Shaping a minibinder for a DUF6292 protein

The surface this binder covers is a patch of strands and neighbouring loops on a DUF6292 domain-containing protein from Streptosporangiaceae. It mixes hydrophobic and aromatic side chains with charges of both signs. The binder has 66 residues and meets the patch mainly through its first helix.

Target sequence: MGTPDRTDPRGHVHRADPRGYVQAVAAALAELGLENGGAVPDDRPGGPRRVLVIHFDGGFGTENINFADAEALRLGWDEERGWTLQEVLPGRFRPFRIDYHDLGLGLVPEPSQVAEVVRRALGEDLRLRPGEGPRLRRAADDDPALEAALAPYA

Starting binder: SGERAIYSYYKFKEVELLNEMDEKNAEKFAKEFNKITEEMKSKGLSPEEAEKKFKELIDKYRKIVQ

Predicted complex (target, then binder):
């Protein structure tokens, strides 16, 4: 029974604010020339699920052959699924679409690794898996490893 | 900068809201959105002016979409 260390004066399992982590990724993107608007919360209606996005500040769709048709690009972070590159396609048919591309990097990869994968995807060096990717955890799960990974960036 | 990041933010919001509208309102909303986009290109709207126009448009159509 390895629970005595959890009964010490440990605080509650605190849910870290992921904004610092996502902002570190935004900074790493900018260092590679992928200018952006920084980390912002996704303002979809909903509960306590942590979801943030980084909107790109460039014409990536017109200059990148893999995303040539995109009208807009953003990078999304979701505490359940990790990182996705998301694109708006021209609104020719209902329903109008946001297409998702999974980075396959887990929940808290190093910011420089995220930025490099994005750079390679936009530069034709790498093809991302289509879709949102698997649910790696549920938002309600108690996940001390996730919180510890996010905490240094706060 | 971040000027095109503002456009991207509102473009994603446009798509989300369009999927909640009937075709008649969606056509009107898309035309008004495109008019702001063309104004940005032709008149060189500041980021603050562009954001104000997009926000007012989104708010207008959110009241219509229930």
């Amino acid at each position: 029974m390895g629970t005595p260390d959890r009964t010490d004066p440990r605080g509650h399992v605190h849910r870290a604010d992921p904004r610092g982590y996502v902002q570190a990724v935004a900074a790493a993107l900018a260092e590679l020339g992928l200018e952006n608007g920084g980390a912002v919360p996704d303002d979809r209606p909903g509960g306590p699920r942590r979801v943030l996005v980084i909107h790109f500040d460039g014409g990536f769709g017109t200059e990148n052959i893999n995303f040539a048709d995109a009208e807009a690009l953003r990078l999304g972070w979701d505490e359940e699924r990790g990182w996705t590159l998301q694109e708006v396609l021209p609104g020719r048919f209902r329903p109008f679409r946001i297409d998702y591309h999974d980075l396959g990097l887990g929940l808290v990869p190093e910011p420089s690794q995220v930025a490099e994968v994005v750079r390679r995807a936009l530069g034709e060096d790498l093809r991302l898996r289509p879709g949102e990717g698997p649910r790696l955890r549920r938002a309600a799960d108690d996940d001390p490893a996730l919180e510890a990974a996010l905490a240094p960036y706060a | 900068s971040g000027e095109r990041a503002i456009y991207s933010y509102y473009k994603f919001k446009e798509v989300e809201l369009l999927n909640e509208m009937d075709e008649k309102n969606a056509e009107k909303f898309a035309k008004e959105f495109n008019k702001i986009t063309e104004e940005m290109k032709s008149k060189g709207l500041s980021p603050e002016e562009a954001e104000k126009k997009f926000k007012e448009l989104i708010d207008k159509y959110r009241k219509i979409v229930q």

Every structure and outcome here comes from computer prediction, with nothing measured at the bench. Each step changes the binder and is compared with the running best, initially the starting design.

1. Q: What do Glu3Tyr + Lys11Arg + Phe12Leu do on the first helix? A: The modelled interface deteriorates sharply, and no reliable pose emerges. Binder Phe12 normally lies among target His55, Ala72, Leu73, Arg74, Gln86, Glu87, Val88 and Ile98, while binder Lys11 forms a salt bridge with target Glu71. Leucine may fill the ring's space poorly, though the three substitutions cannot be separated.

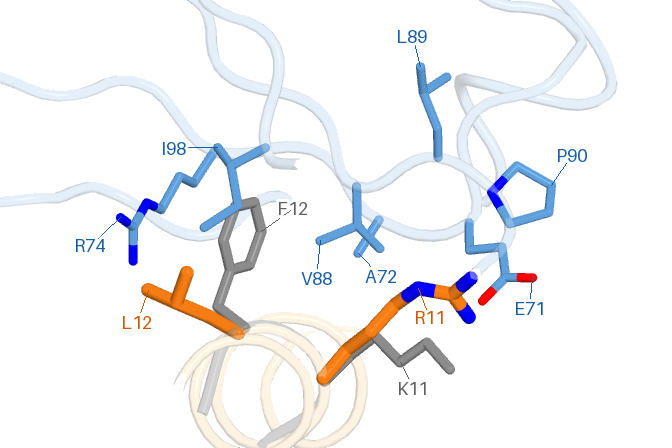
Phe12Leu and Lys11Arg overlaid on the earlier pose near target Glu71, Arg74 and Val88, with old side chains gray, new ones orange and target residues blue. The close-ups each come from a single predicted structure, whose polar contacts are dashed; the text follows the consensus of the predictions, so the two can differ.

2. Q: How about Ala5Ile + Tyr9Ile, a turn apart on that helix? A: The modelled interaction gets much stronger, making this the running best. Where Ala5 touched target His55 and Asp57, isoleucine also reaches Asn36, Gly37 and Phe56. Position 9 rests on target His55 either way. The larger hydrophobic side chain at 5 plausibly fills spare room, although the pair is tested together.

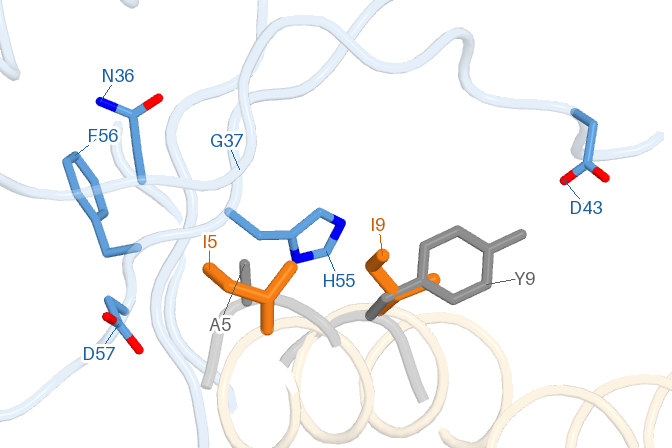
Ala5Ile and Tyr9Ile beside target Asn36, Gly37, His55, Phe56 and Asp57.

3. Q: What follows from Asp22Trp + Gln66Val, in a loop and at the chain's end? A: A large deterioration of the modelled interface, with no dependable pose. Neither original residue touches the target consistently, so the contacts do not explain it.

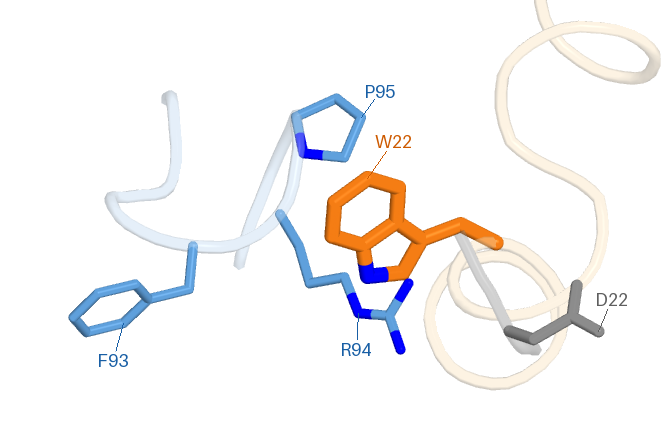
Asp22Trp overlaid on the earlier pose near target Phe93, Arg94 and Pro95.

4. Q: Where do Lys11Leu + Asn19Gln + Ala30Val lead? A: The modelled interface improves, and all three carry forward. Leu11 keeps lysine's contacts with target Val88 and Phe96, trading Ala72 for Glu71. Gln19, like the asparagine before it, only grazes the target. On the second helix, Val30 reaches target Pro95, which alanine did not. Extra nonpolar packing could account for the gain.

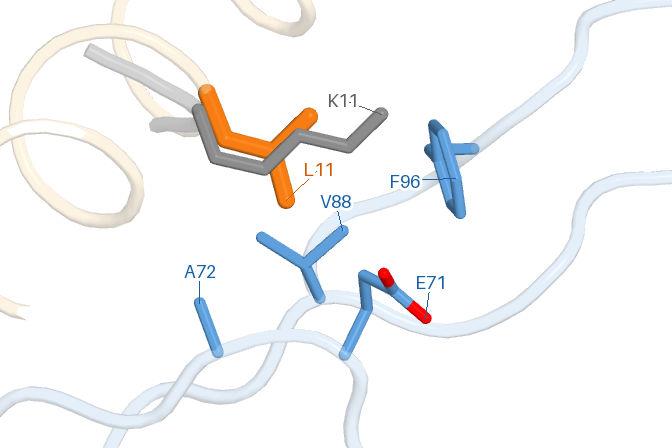
Lys11Leu among target Glu71, Ala72, Val88 and Phe96.

5. Q: And Arg4Val + Ile9Arg + Glu16His? A: The modelled interaction becomes far weaker, leaving the binder's placement uncertain. In the running best, Arg4 lies against target Asp57, Ile9 against His55, and Glu16 pairs with target Arg74 despite the nearby negative Asp42. Histidine would give up that salt bridge, one possible cost among several.

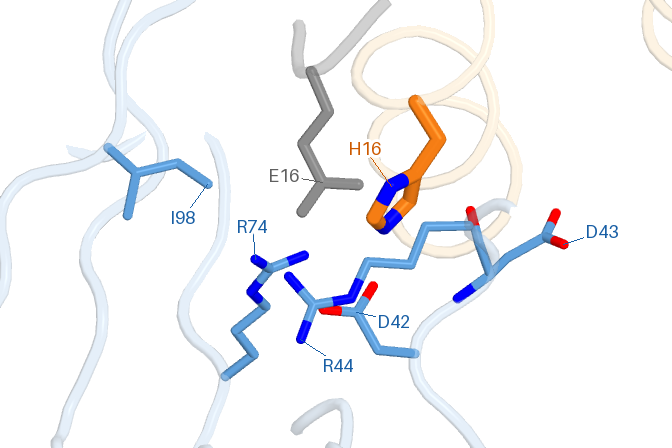
Glu16His near target Asp42, Arg44, Arg74 and Ile98.

6. Q: What comes of Tyr7Phe + Ser8Asp + Phe12Met? A: The modelled interface deteriorates badly and has no trustworthy pose. Phenylalanine at 7 lacks the hydroxyl that can hydrogen-bond to target Glu71. Aspartate puts a charge where Ser8 bonds to target His55, and methionine replaces the ring at 12 with a flexible chain. Any of these could contribute.

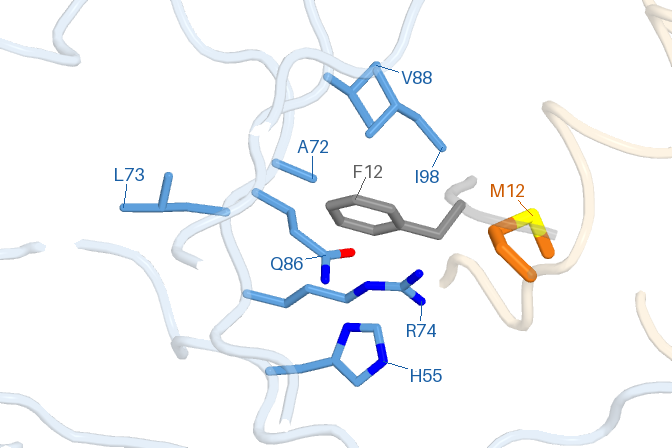
Phe12Met overlaid on the earlier pose among target His55, Ala72, Arg74, Val88 and Ile98.

7. Q: What happens with Ile9Tyr + Leu11Lys + Gln19Glu? A: The modelled interaction is essentially unchanged, so the running best stays. Tyr9 still rests on target His55, Lys11 covers leucine's partners plus Ala72, and Glu19 gains a salt bridge to target Arg94. Binder Tyr7 and Glu16 lose some packing. Unless gains and losses cancel, positions 9 and 11 accept either of these residues, perhaps because lysine's long carbon chain can stand in for leucine.

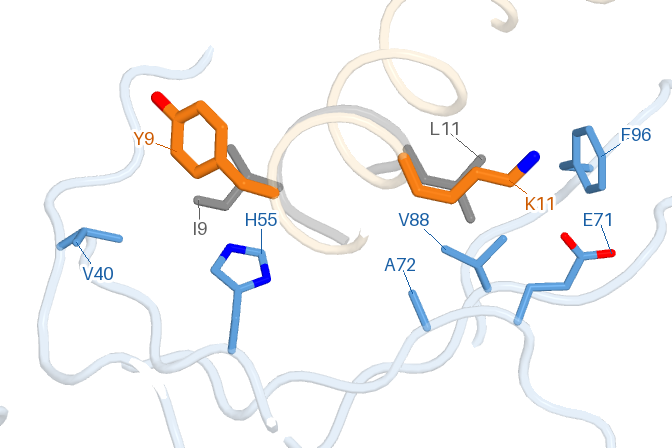
Leu11Lys and Ile9Tyr beside target His55, Glu71, Ala72, Val88 and Phe96.

8. Q: How does the binder take Arg4His + Phe12Thr + Glu16Asp? A: Its modelled interaction gets much weaker. Thr12 hydrogen-bonds to target Arg74 but loses the rest of phenylalanine's neighbours. Asp16 switches its salt bridge from target Arg74 to Arg44, His4 touches target Asp57 and Gly58, and binder Ile5 slips off His55. The new polar contacts apparently cannot make up for the lost packing.

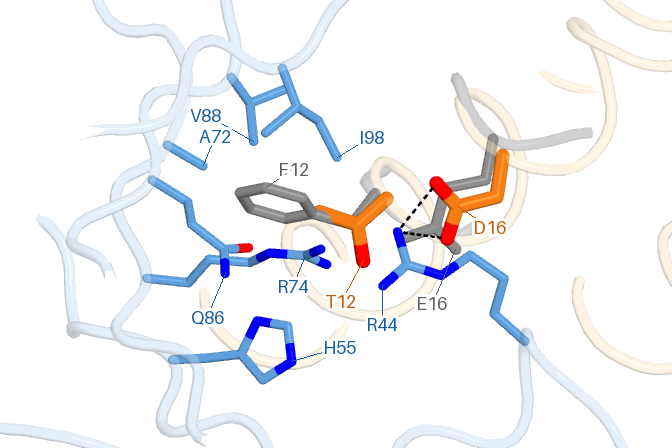
Phe12Thr and Glu16Asp near target Arg44, His55, Arg74, Val88 and Ile98.

9. Q: What is the effect of Ser8Val + Leu11Ala? A: The modelled interface deteriorates steeply, with no clear binding pose. Valine cannot make serine's side-chain hydrogen bond to target His55, and alanine is probably too short to span target Glu71, Val88 and Phe96. Either loss may matter.

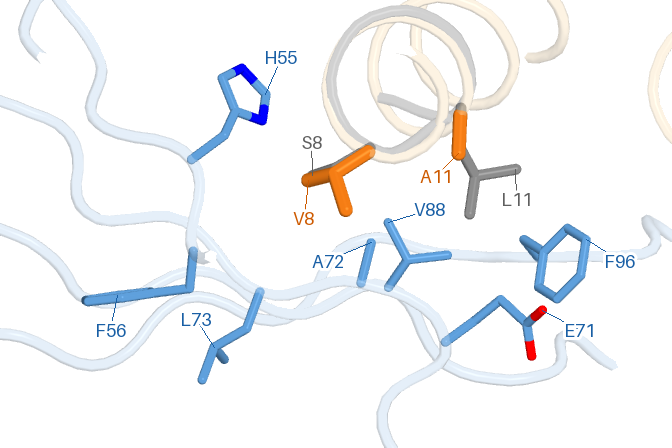
Ser8Val and Leu11Ala overlaid on the earlier pose near target His55, Glu71, Val88 and Phe96.

10. Q: What about Phe12Tyr + Ala26Trp + Val30Leu? A: The modelled interaction is far weaker, and the pose unresolved. Tyrosine keeps the ring at 12 but adds a hydroxyl that may not fit. The second helix also gains bulk where Ala26 brushes target Arg94 and Val30 meets Pro95, so crowding is possible at both sites.

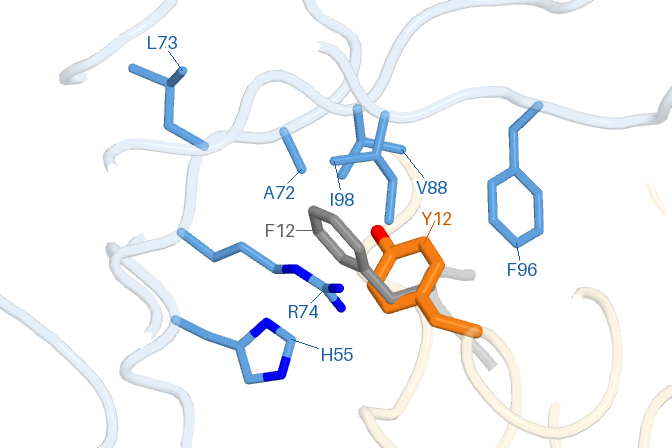
Phe12Tyr among target His55, Ala72, Leu73, Arg74, Val88 and Ile98.

11. Q: How do Tyr7Gln + Ile9Val + Phe12Val fare? A: Again the modelled interface deteriorates greatly, without a credible pose. All three side chains shrink, at positions touching target Glu71, His55 and the strands around Arg74. Every replacement of binder Phe12 so far accompanies a large loss, suggesting a close fit there, though none is tested alone.

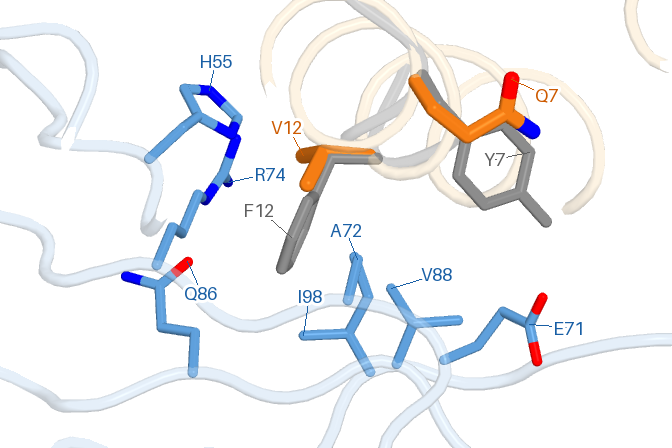
Phe12Val and Tyr7Gln overlaid on the earlier pose near target His55, Glu71, Arg74 and Val88.

12. Q: What results from Val15Glu + Glu16Ser + Ala26Met? A: A much weaker modelled interaction, with no settled placement. Binder Val15 sits against target Phe96, Arg97 and Ile98, where a carboxylate would probably be costly to bury. Serine at 16 also gives up the charge pairing with target Arg74, and methionine adds bulk near Arg94.

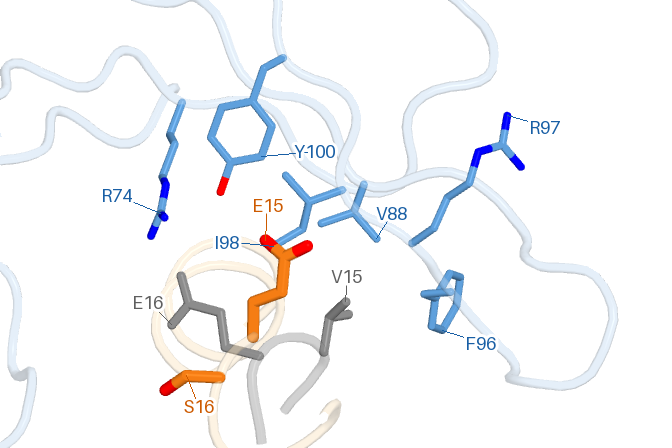
Val15Glu and Glu16Ser overlaid on the earlier pose near target Arg74, Phe96, Arg97 and Ile98.

13. Q: What changes with Ile9Leu + Leu18Phe? A: The modelled interface deteriorates markedly, and the pose is in doubt. Binder Ile9 touches target His55, while Leu18 only skims target Arg94 and Pro95. Both substitutions stay hydrophobic, and these contacts offer no clear explanation.

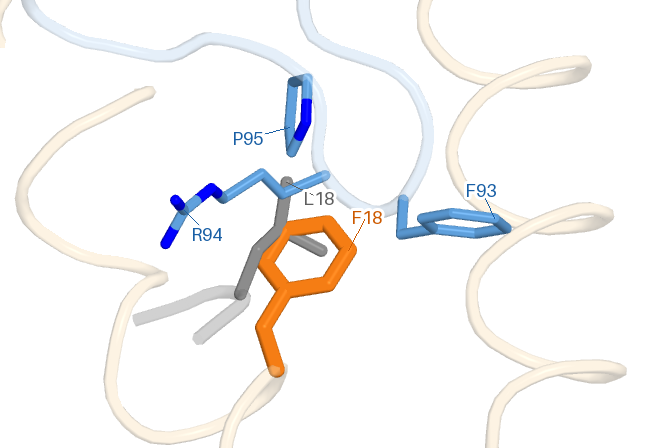
Leu18Phe near target Phe93, Arg94 and Pro95.

14. Q: Where do Gly2Lys + Glu14Met + Lys41Arg take the design? A: The modelled interaction gets stronger, giving a new running best. Glu14 hardly reached target Phe96, whereas methionine packs against it, a natural pairing of a sulfur-containing chain with an aromatic ring. Binder Glu16 loses its contact with target Ile98. Positions 2 and 41 have no steady target contact before or after, so Met14 is the likeliest contributor, though not an isolated one.

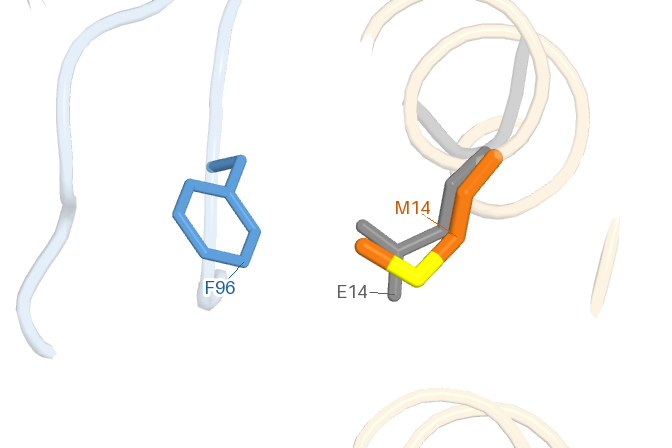
Glu14Met beside target Phe96.

15. Q: What do Ile5Ala + Ile9Tyr do now? A: The modelled interaction weakens greatly. Ala5 holds none of isoleucine's contacts with target Asn36, Gly37, His55 and Asp57, while Tyr9 still touches His55. Binder Lys13 shifts its salt bridge from target Asp43 to Asp42, and binder Arg62 loses its bridge to Asp43. Since Tyr9 is tolerated in step 7, position 5 is the more probable cause.

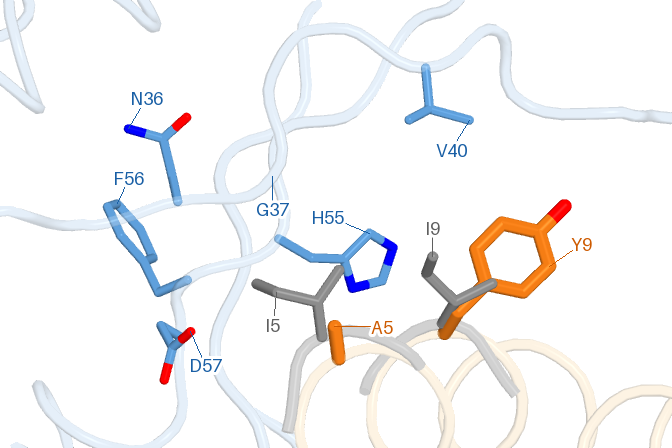
Ile5Ala and Ile9Tyr near target Asn36, Gly37, His55, Phe56 and Asp57.

16. Q: How do Arg4Ser + Val15Leu + Arg62Asn play out? A: The modelled interface deteriorates, so the running best stands. Ser4 hydrogen-bonds to target Asp57 and the Gly58 backbone, which arginine only brushed, and binder Arg41 gains a salt bridge to target Glu71. However, Leu15 loses target Arg97, binder Phe12 loses Glu87, and Asn62 drops the third helix's salt bridge to target Asp43. Those losses seem to outweigh the gains.

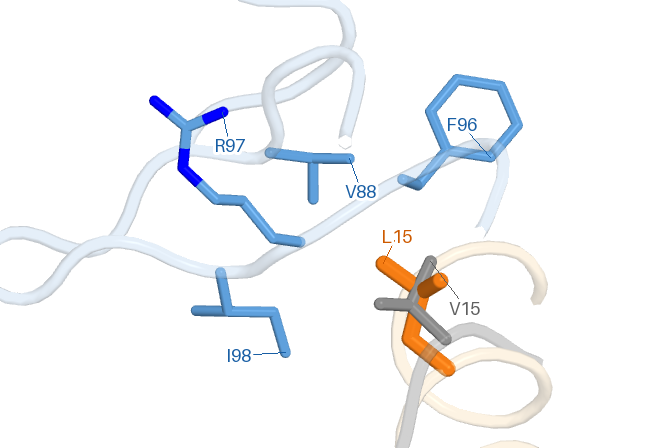
Val15Leu beside target Val88, Phe96, Arg97 and Ile98.

The best design overall comes from step 14 and carries Gly2Lys + Ala5Ile + Tyr9Ile + Lys11Leu + Glu14Met + Asn19Gln + Ala30Val + Lys41Arg. Its modelled interaction is far stronger than the starting design's, and its interface is predicted with confidence.

Final binder: SKERIIYSIYLFKMVELLQEMDEKNAEKFVKEFNKITEEMRSKGLSPEEAEKKFKELIDKYRKIVQ

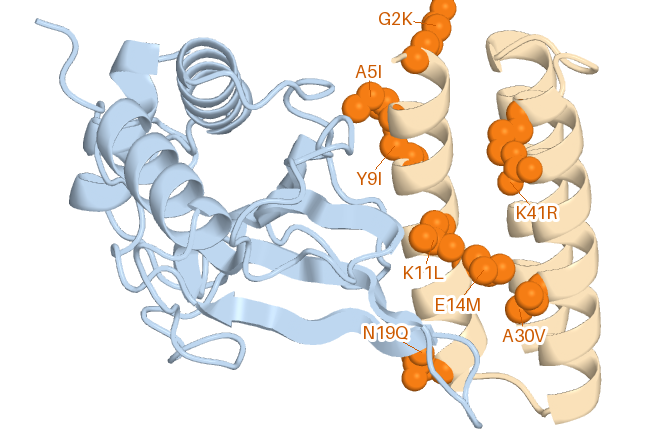
The final complex, with the target pale blue, the binder pale orange and side chains that differ from the start as orange spheres.

What does this target want from a binder? Substitutions always come in groups, so each preference is an inference. The predictions favor phenylalanine at binder position 12, against the target's strands, and isoleucine at 5, reaching target Asn36 and Gly37. Around target Phe96 and Pro95 they favor nonpolar packing: methionine at 14, valine at 15 and 30, and leucine or lysine's long chain at 11. Position 9 can meet target His55 with isoleucine or tyrosine.

The predictions also favor keeping the polar pairs: binder Tyr7 with target Glu71, binder Ser8 with target His55, binder Glu16 with target Arg74, and binder Lys13 and Arg62 with target Asp43. They argue against replacing Phe12, shrinking 5 or 11 to alanine, placing acids at 8 or 15, and adding bulk at 18, 22 or 26, near the target's Arg94 loop.